The target is a DUF6916 domain-containing protein from the marine bacterium Roseibium alexandrii, and the sequence shown may be a single domain of it. The binder is a 66-residue helical minibinder. Everything here, the structures as well as the verdicts on binding, comes from a structure prediction model; nothing has been measured in an assay.

Target sequence: MTGSDTGPSGQAQEDLDLGAVSAADFQDHITAEFQIVSQHTTHPIELVSAEEKPEYHAGPGIQRTPFVLLFKVSGDFREIAGDGSEAIHKEGFGRLNRLHVTRVVPPTPASEGVFLEVCFT

Starting binder sequence: QDYRRFIVRALLQQNPVDVLKSMTEEQLEELVVNHLKLQGKKKSEYTPAIVKRFVRELRRRLRRLQ

A model of the two together, with the target as the first chain:
Amino acid sequence: MTGSDTGPSGQAQEDLDLGAVSAADFQDHITAEFQIVSQHTTHPIELVSAEEKPEYHAGPGIQRTPFVLLFKVSGDFREIAGDGSEAIHKEGFGRLNRLHVTRVVPPTPASEGVFLEVCFT
Amino acid sequence: QDYRRFIVRALLQQNPVDVLKSMTEEQLEELVVNHLKLQGKKKSEYTPAIVKRFVRELRRRLRRLQ
Repeated sequence: MTGSDTGPSGQAQEDLDLGAVSAADFQDHITAEFQIVSQHTTHPIELVSAEEKPEYHAGPGIQRTPFVLLFKVSGDFREIAGDGSEAIHKEGFGRLNRLHVTRVVPPTPASEGVFLEVCFT
Repeated sequence: QDYRRFIVRALLQQNPVDVLKSMTEEQLEELVVNHLKLQGKKKSEYTPAIVKRFVRELRRRLRRLQ
């Protein structure tokens, strides 16, 4: 209990440990808006899915079930730098820093727009 | 080249250094292979020779961490 009132939220922008997040942390946020930061610009993105891939579990010493996040870019899009400096964040959720974010083909032939993927093992 | 660097960094970000340092060569190879599979890579993109280059770079970076 930190007692001191730092405002209504208290933890609006927490840096998250990339080794500790799980697919479950994202399940309640499917369809929610996140923000991606690339080369000092910020773009809204929508979380499309958080899918576990247990078939790729890497063995002893690794406790997390591997998972993939898929995002769809909202609005006007500037190309992601792809230099590993990208961050993804959401108010009230937290911030994932220095991600390897990749652009992927849309998940179905009927889907349109720009899709981004982040992989966790 | 740049892809290998990004993958190795992701593995360093997602796993504690002491856990990675305790892994055998085979365990590190499996970790690399599974991450590449997760990224949708085909078997030709993670041959034993390719995987060993990832592990070599990962071990090099681990040795620099104190």

The site on the target joins strands and loops. Its greasy center is made of target residues P66, F67, V68, C119 and F120, with T121 at the edge. On one side lies the loop K53 to I62, including Y56 and A58; on another sit D83, R98 and H100, a more polar and charged region. The starting binder lays two helices across this surface. From helix 1, Y3 and F6 reach target H100, while Q13 and Q14 work near L18, R98 and the 119–121 strand end. From helix 3, L38 sits over the greasy center, and E30, L31, N34 and K37 line the Y56–A58 loop. Each round below is compared with the best design so far.

The first round makes one mutation, L38I, in the middle of helix 3. Taken alone, the L38I variant may well bind the target far less tightly than the starting design. The original leucine touches target K53, Y56, P66, V68, C119 and F120. The isoleucine keeps most of these, loses P66 and F120, and gains T121, while binder H35 lets go of C119. Both side chains are greasy and equal in size, so these modest shifts don't really explain so large a predicted drop. The starting design stays.

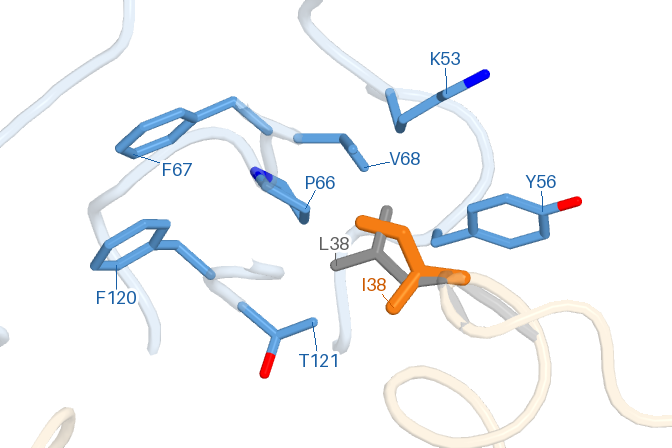
L38I in close-up, with the old side chain gray, the new one orange and target residues including Y56, P66, V68 and T121 blue. Each close-up shows one of several predicted models, with close polar atoms joined by dashes; the description keeps to bonds found in a majority of the models.

The next round combines Y3E and L11R on helix 1 with Q27I on helix 3. For this variant, we'd expect binding to be much weaker than the starting design's, and the model settles on no reliable placement for it. Before the change, Y3 rests against target H100, while L11 and Q27 only graze T121 and P60. Y3E swaps an aromatic ring for a short, charged chain, which probably costs the H100 contact, but the three mutations can't be separated. Nothing carries forward.

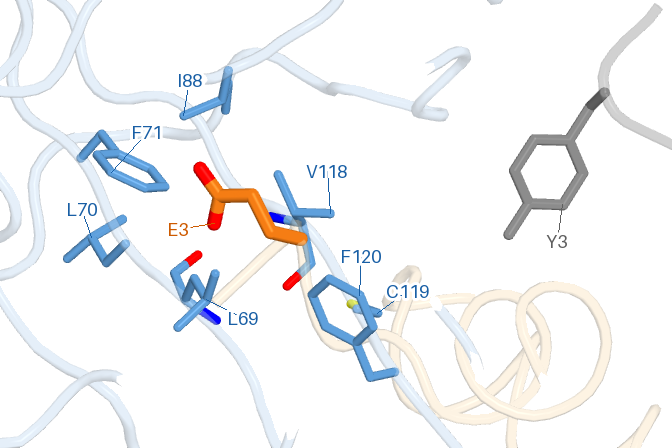
Y3E laid onto the earlier design's pose, near target residues including L70, F71 and F120.

Now K37N, on helix 3. Its predicted affinity for the target is far lower than that of the starting design, again without a dependable pose. K37 lies against target Y56, and the long, largely greasy stem of a lysine can cover an aromatic ring. Asparagine is shorter and more polar, so it likely covers Y56 less well. The lysine stays.

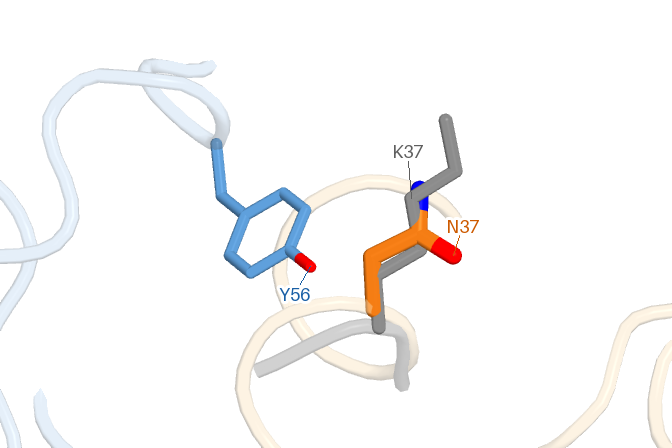
K37N laid onto the earlier design's pose, beside target Y56.

The following round brings together F6E on helix 1 and E30W and H35Q on helix 3. In comparison to the best design so far, still the starting one, this binder shows a large predicted loss of affinity for the target, and its placement is uncertain. F6 had sat against target D83 and H100, E30 against A58, and H35 against C119 and T121, with a hydrogen bond to T121. F6E sets a negative charge near D83, which may repel it, though any of the three could be to blame. All three are dropped.

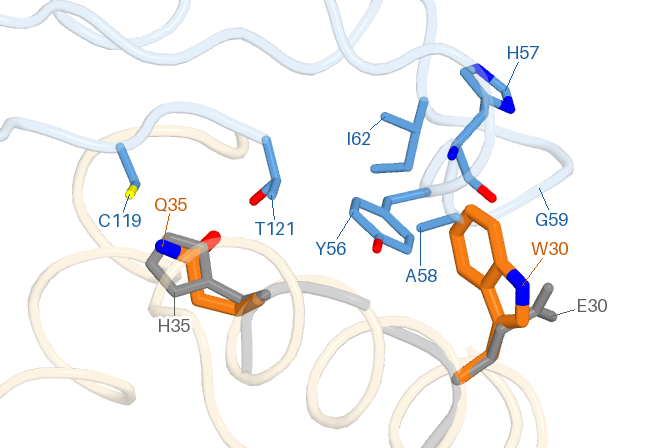
E30W and H35Q laid onto the earlier design's pose, around target residues including Y56, A58, C119 and T121.

Next come Q13R on helix 1, V19I on helix 2 and K37V on helix 3. When you put these into the binder, predicted affinity for the target falls steeply, and no trustworthy pose emerges. Q13 had been touching target L18 and hydrogen bonding to the backbone of R98; V19 only brushed G61. An arginine at 13 brings a second positive charge close to R98, a plausible source of repulsion. K37V also removes the lysine over Y56, so the blame can't be assigned. The starting design remains the reference.

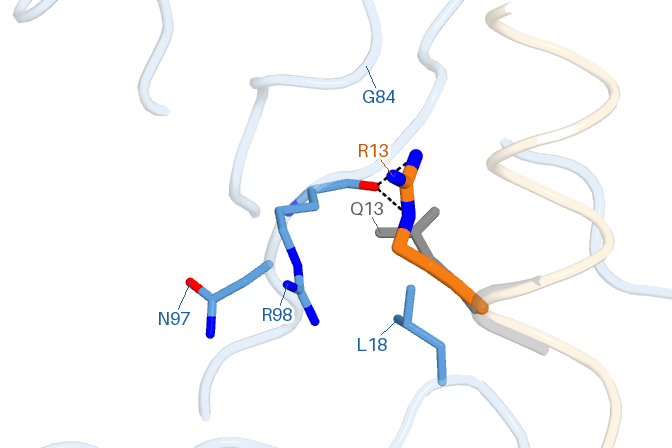
Q13R near target residues L18, G84, N97 and R98.

D2R changes a residue near the start of helix 1. Our model estimates that it boosts binding, by a clear margin. Neither the aspartate nor the arginine has a steady contact with the target. The one recorded difference is that binder R9 now lies against target R98, and since both are positively charged, that hardly accounts for a gain. The contacts leave this one unexplained. D2R is carried forward, and the D2R design is the new best so far.

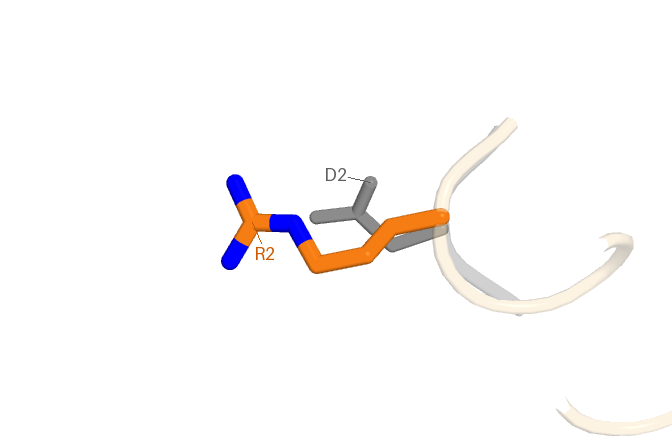
D2R in close-up, with no target residue near enough to show.

On top of D2R comes N15H, in the loop after helix 1. Taken alone, the N15H variant may well bind the target more tightly than the best design so far. Asparagine only skimmed target I62; histidine rests firmly on it and hydrogen bonds to T121. In exchange, binder R9 gives up its contacts with G84 and its hydrogen bond to the backbone of R98. Histidine's larger ring probably offers I62 more surface, enough to outweigh what R9 loses. N15H joins D2R in the best design so far.

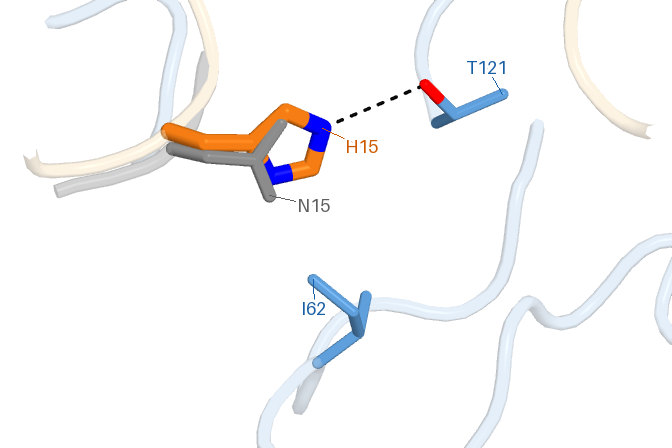
N15H beside target residues I62 and T121.

L38K returns to the center of helix 3. For this variant, we'd expect binding to be far weaker than the best design's. L38 had been covering target K53, Y56, V68 and C119; in the new model the binder sits differently, and K38 does little more than graze I62. A positive charge is poorly suited to a greasy patch, and K53 nearby is positive too. The leucine is kept.

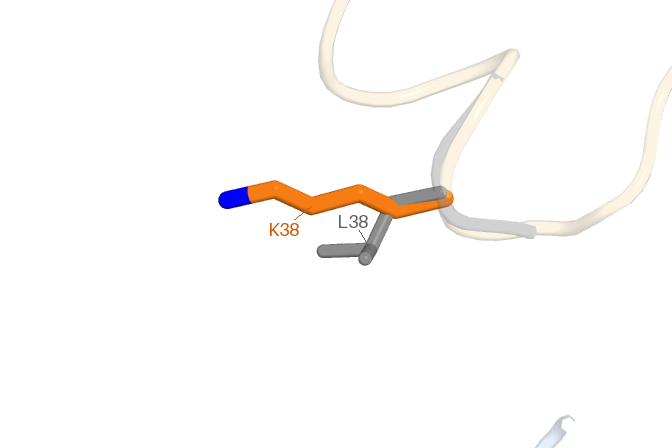
L38K in its new pose, with the old binder laid over it and no target residue near enough to show.

F6H swaps one aromatic ring for another on helix 1. Its predicted affinity for the target is similar to that of the best design so far. Histidine keeps the contacts with target D83 and H100 and adds a hydrogen bond to the backbone of D83. The smaller, more polar ring perhaps gives up in greasy contact what it gains in hydrogen bonding. The best design keeps F6.

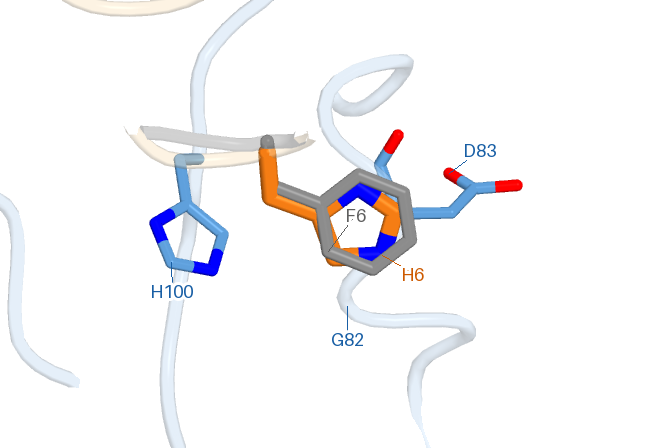
F6H near target residues G82, D83 and H100.

The next round joins R9Q and Q13E on helix 1 with L38I on helix 3. In comparison to the best design so far, this binder shows a clear predicted gain in affinity for the target. E13 forms a salt bridge with target R98, where Q13 had packed on L18 and R98. I38 now reaches K53, Y56, P66, F67, V68, C119 and T121, a wider spread than L38 had. Position 9 hardly touches the target either way. Two hydrogen bonds go: H15 to T121, and N34 to the backbone of Y56. Pairing opposite charges at R98 likely helps, but the three mutations arrive together, and L38I did badly by itself in the starting design. All three are carried forward.

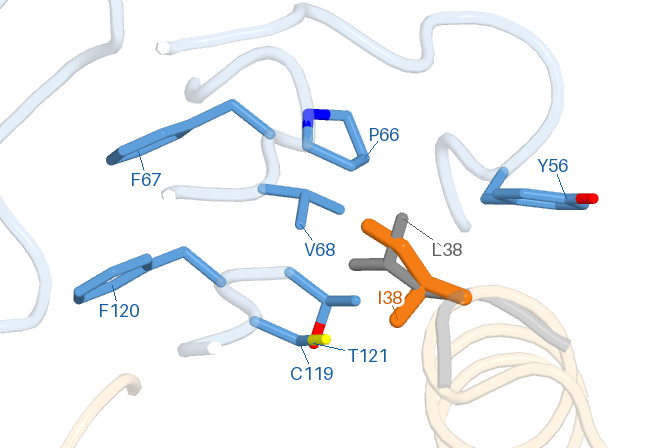
L38I in close-up against target residues including Y56, P66, F67, V68 and C119.

Q39M sits at the far end of helix 3's contact surface. When you put it into the binder, predicted affinity for the target holds. Q39 hydrogen bonds to target H100 and touches C119; methionine loses the hydrogen bond but packs on both residues, while binder Y3 lets go of H100. Greasy contact seems to replace polar contact at little net cost. The best design keeps Q39.

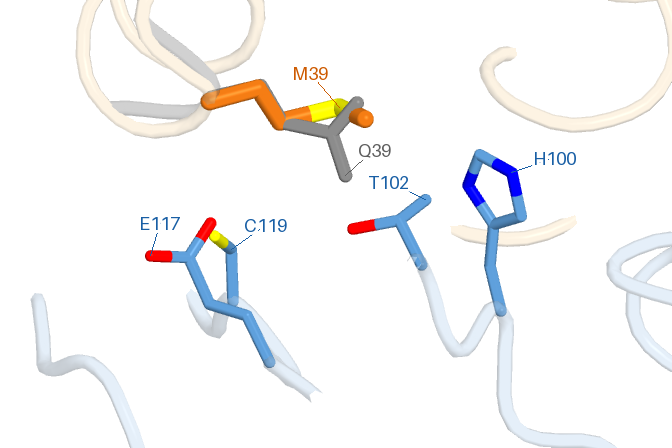
Q39M near target residues H100, T102, E117 and C119.

Q39M comes back alongside Q14P on helix 1 and H15N in the loop. Our model estimates that the trio diminishes binding severely, with no settled pose. Q14 had been hydrogen bonding to the backbone of target C119 and T121 and packing on F120, and H15 had been resting on I62. Proline can't make those side-chain hydrogen bonds, and it also tends to disrupt helices. Since Q39M is neutral by itself, suspicion falls on the other two, without separating them. None is kept.

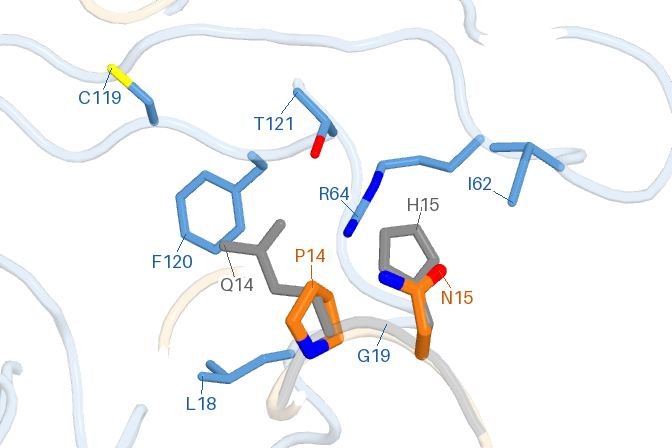
Q14P and H15N laid onto the earlier design's pose, around target residues including I62, C119, F120 and T121.

F6L trades the ring at position 6 for a smaller greasy chain. Taken alone, the F6L variant may well bind the target as tightly as the best design so far. Leucine still touches target D83 and H100, as phenylalanine did, so greasy character may matter more here than the ring itself. F6 stays in the best design.

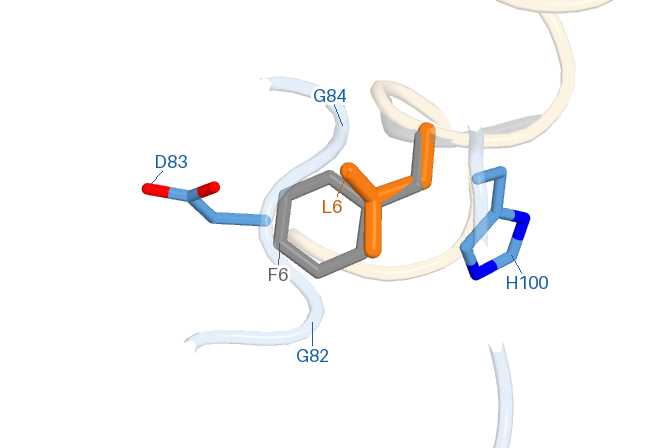
F6L near target residues G82, D83, G84 and H100.

E30Q removes a negative charge from helix 3. For this variant, we'd expect binding to be on par with the best design's. The contact with target A58 thins to a light touch, while binder N34 regains its hydrogen bond to the backbone of Y56. A58 is small and uncharged, so the charge at 30 probably has little to do there. E30 stays.

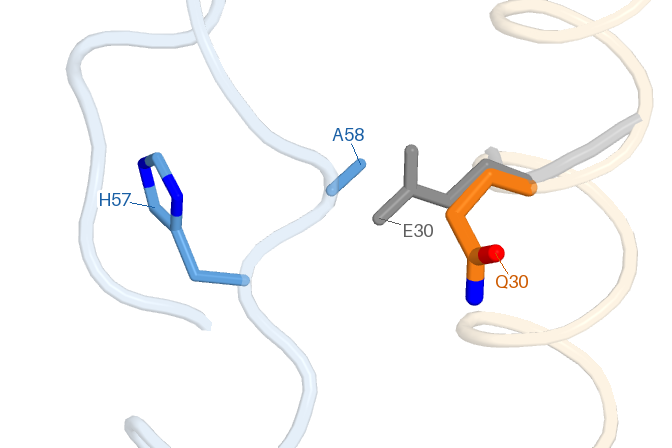
E30Q beside target residues H57 and A58.

E30Q then appears with F6K and Q14R, both on helix 1. Predicted affinity for the target is far lower than the best design's, and the binder shifts to a different pose. K6 finds no steady partner where F6 had D83 and H100. R14 forms a salt bridge with target E117 and a backbone-to-backbone hydrogen bond with V105, in place of Q14's contacts with C119, F120 and T121. Q30 ends up against H100. E30Q is harmless by itself, so the two new positive charges are the likelier cause, together or singly. The best design is unchanged.

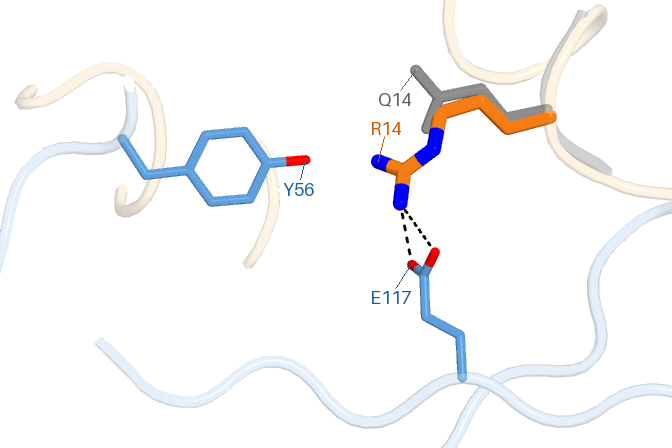
Q14R in its new pose, with the old binder laid over it, near target residues Y56 and E117.

V33T lies on helix 3. In comparison to the best design so far, the binder carrying it shows no predicted change in affinity for the target. Neither side chain has a steady contact with the target, which fits the flat result, although N34 again hydrogen bonds to the backbone of Y56. V33 stays.

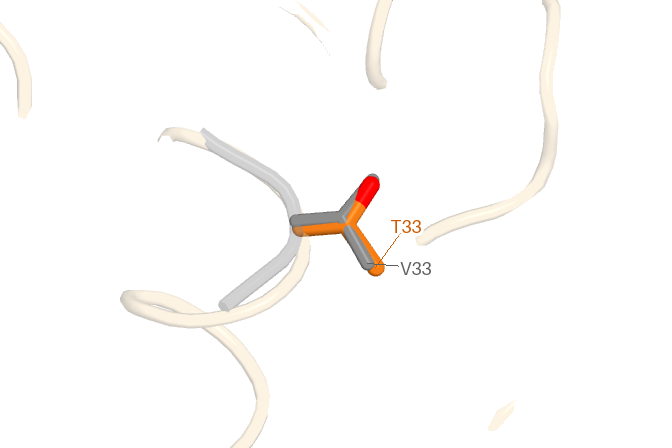
V33T in close-up, with no target residue near enough to show.

The best design overall is therefore the one carrying D2R, R9Q, Q13E, N15H and L38I. It is predicted to bind far better than the starting design, with a confidently modelled interface.

Final binder sequence: QRYRRFIVQALLEQHPVDVLKSMTEEQLEELVVNHLKIQGKKKSEYTPAIVKRFVRELRRRLRRLQ

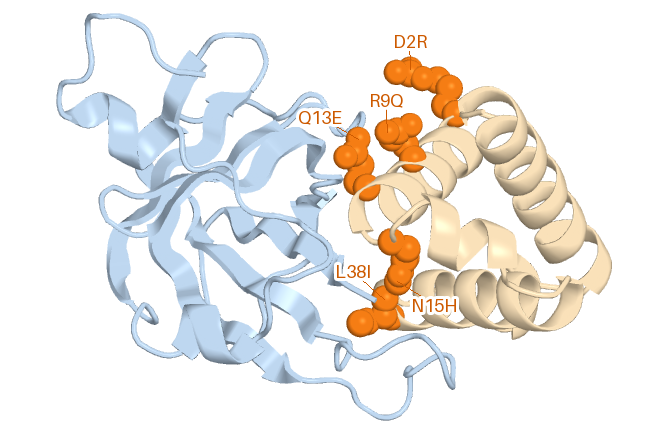
The whole final complex, with the target pale blue, the binder pale orange and the side chains that differ from the start as orange spheres.

What does this target want from a binder? The predictions favor a greasy side chain at position 38, over Y56, V68 and C119. Lysine fails there, and isoleucine does well only alongside other changes, so the choice between leucine and isoleucine seems to depend on context. Beside it, K37 over Y56 looks worth keeping: asparagine alone costs a great deal, and valine appears only in a failed combination.

On helix 1, position 6 accepts phenylalanine, leucine or histidine against D83 and H100, while glutamate and lysine appear only in losing sets. Facing R98, a negative charge at 13 looks sensible and a positive one risky, though both were tried only in company. Q14 is best left alone, since proline and arginine each came with heavy losses, and histidine at 15 is favored for its hold on I62. Y3 and H35 are also safer kept, on weaker evidence, because their replacements were never tested singly. Positions 30, 33 and 39 tolerate the single swaps tried, so they offer room to adjust other properties. D2R helps for reasons the contacts don't show. Above all, the predictions advise against putting charge into the greasy center or giving up the polar grip on the 119–121 strand end.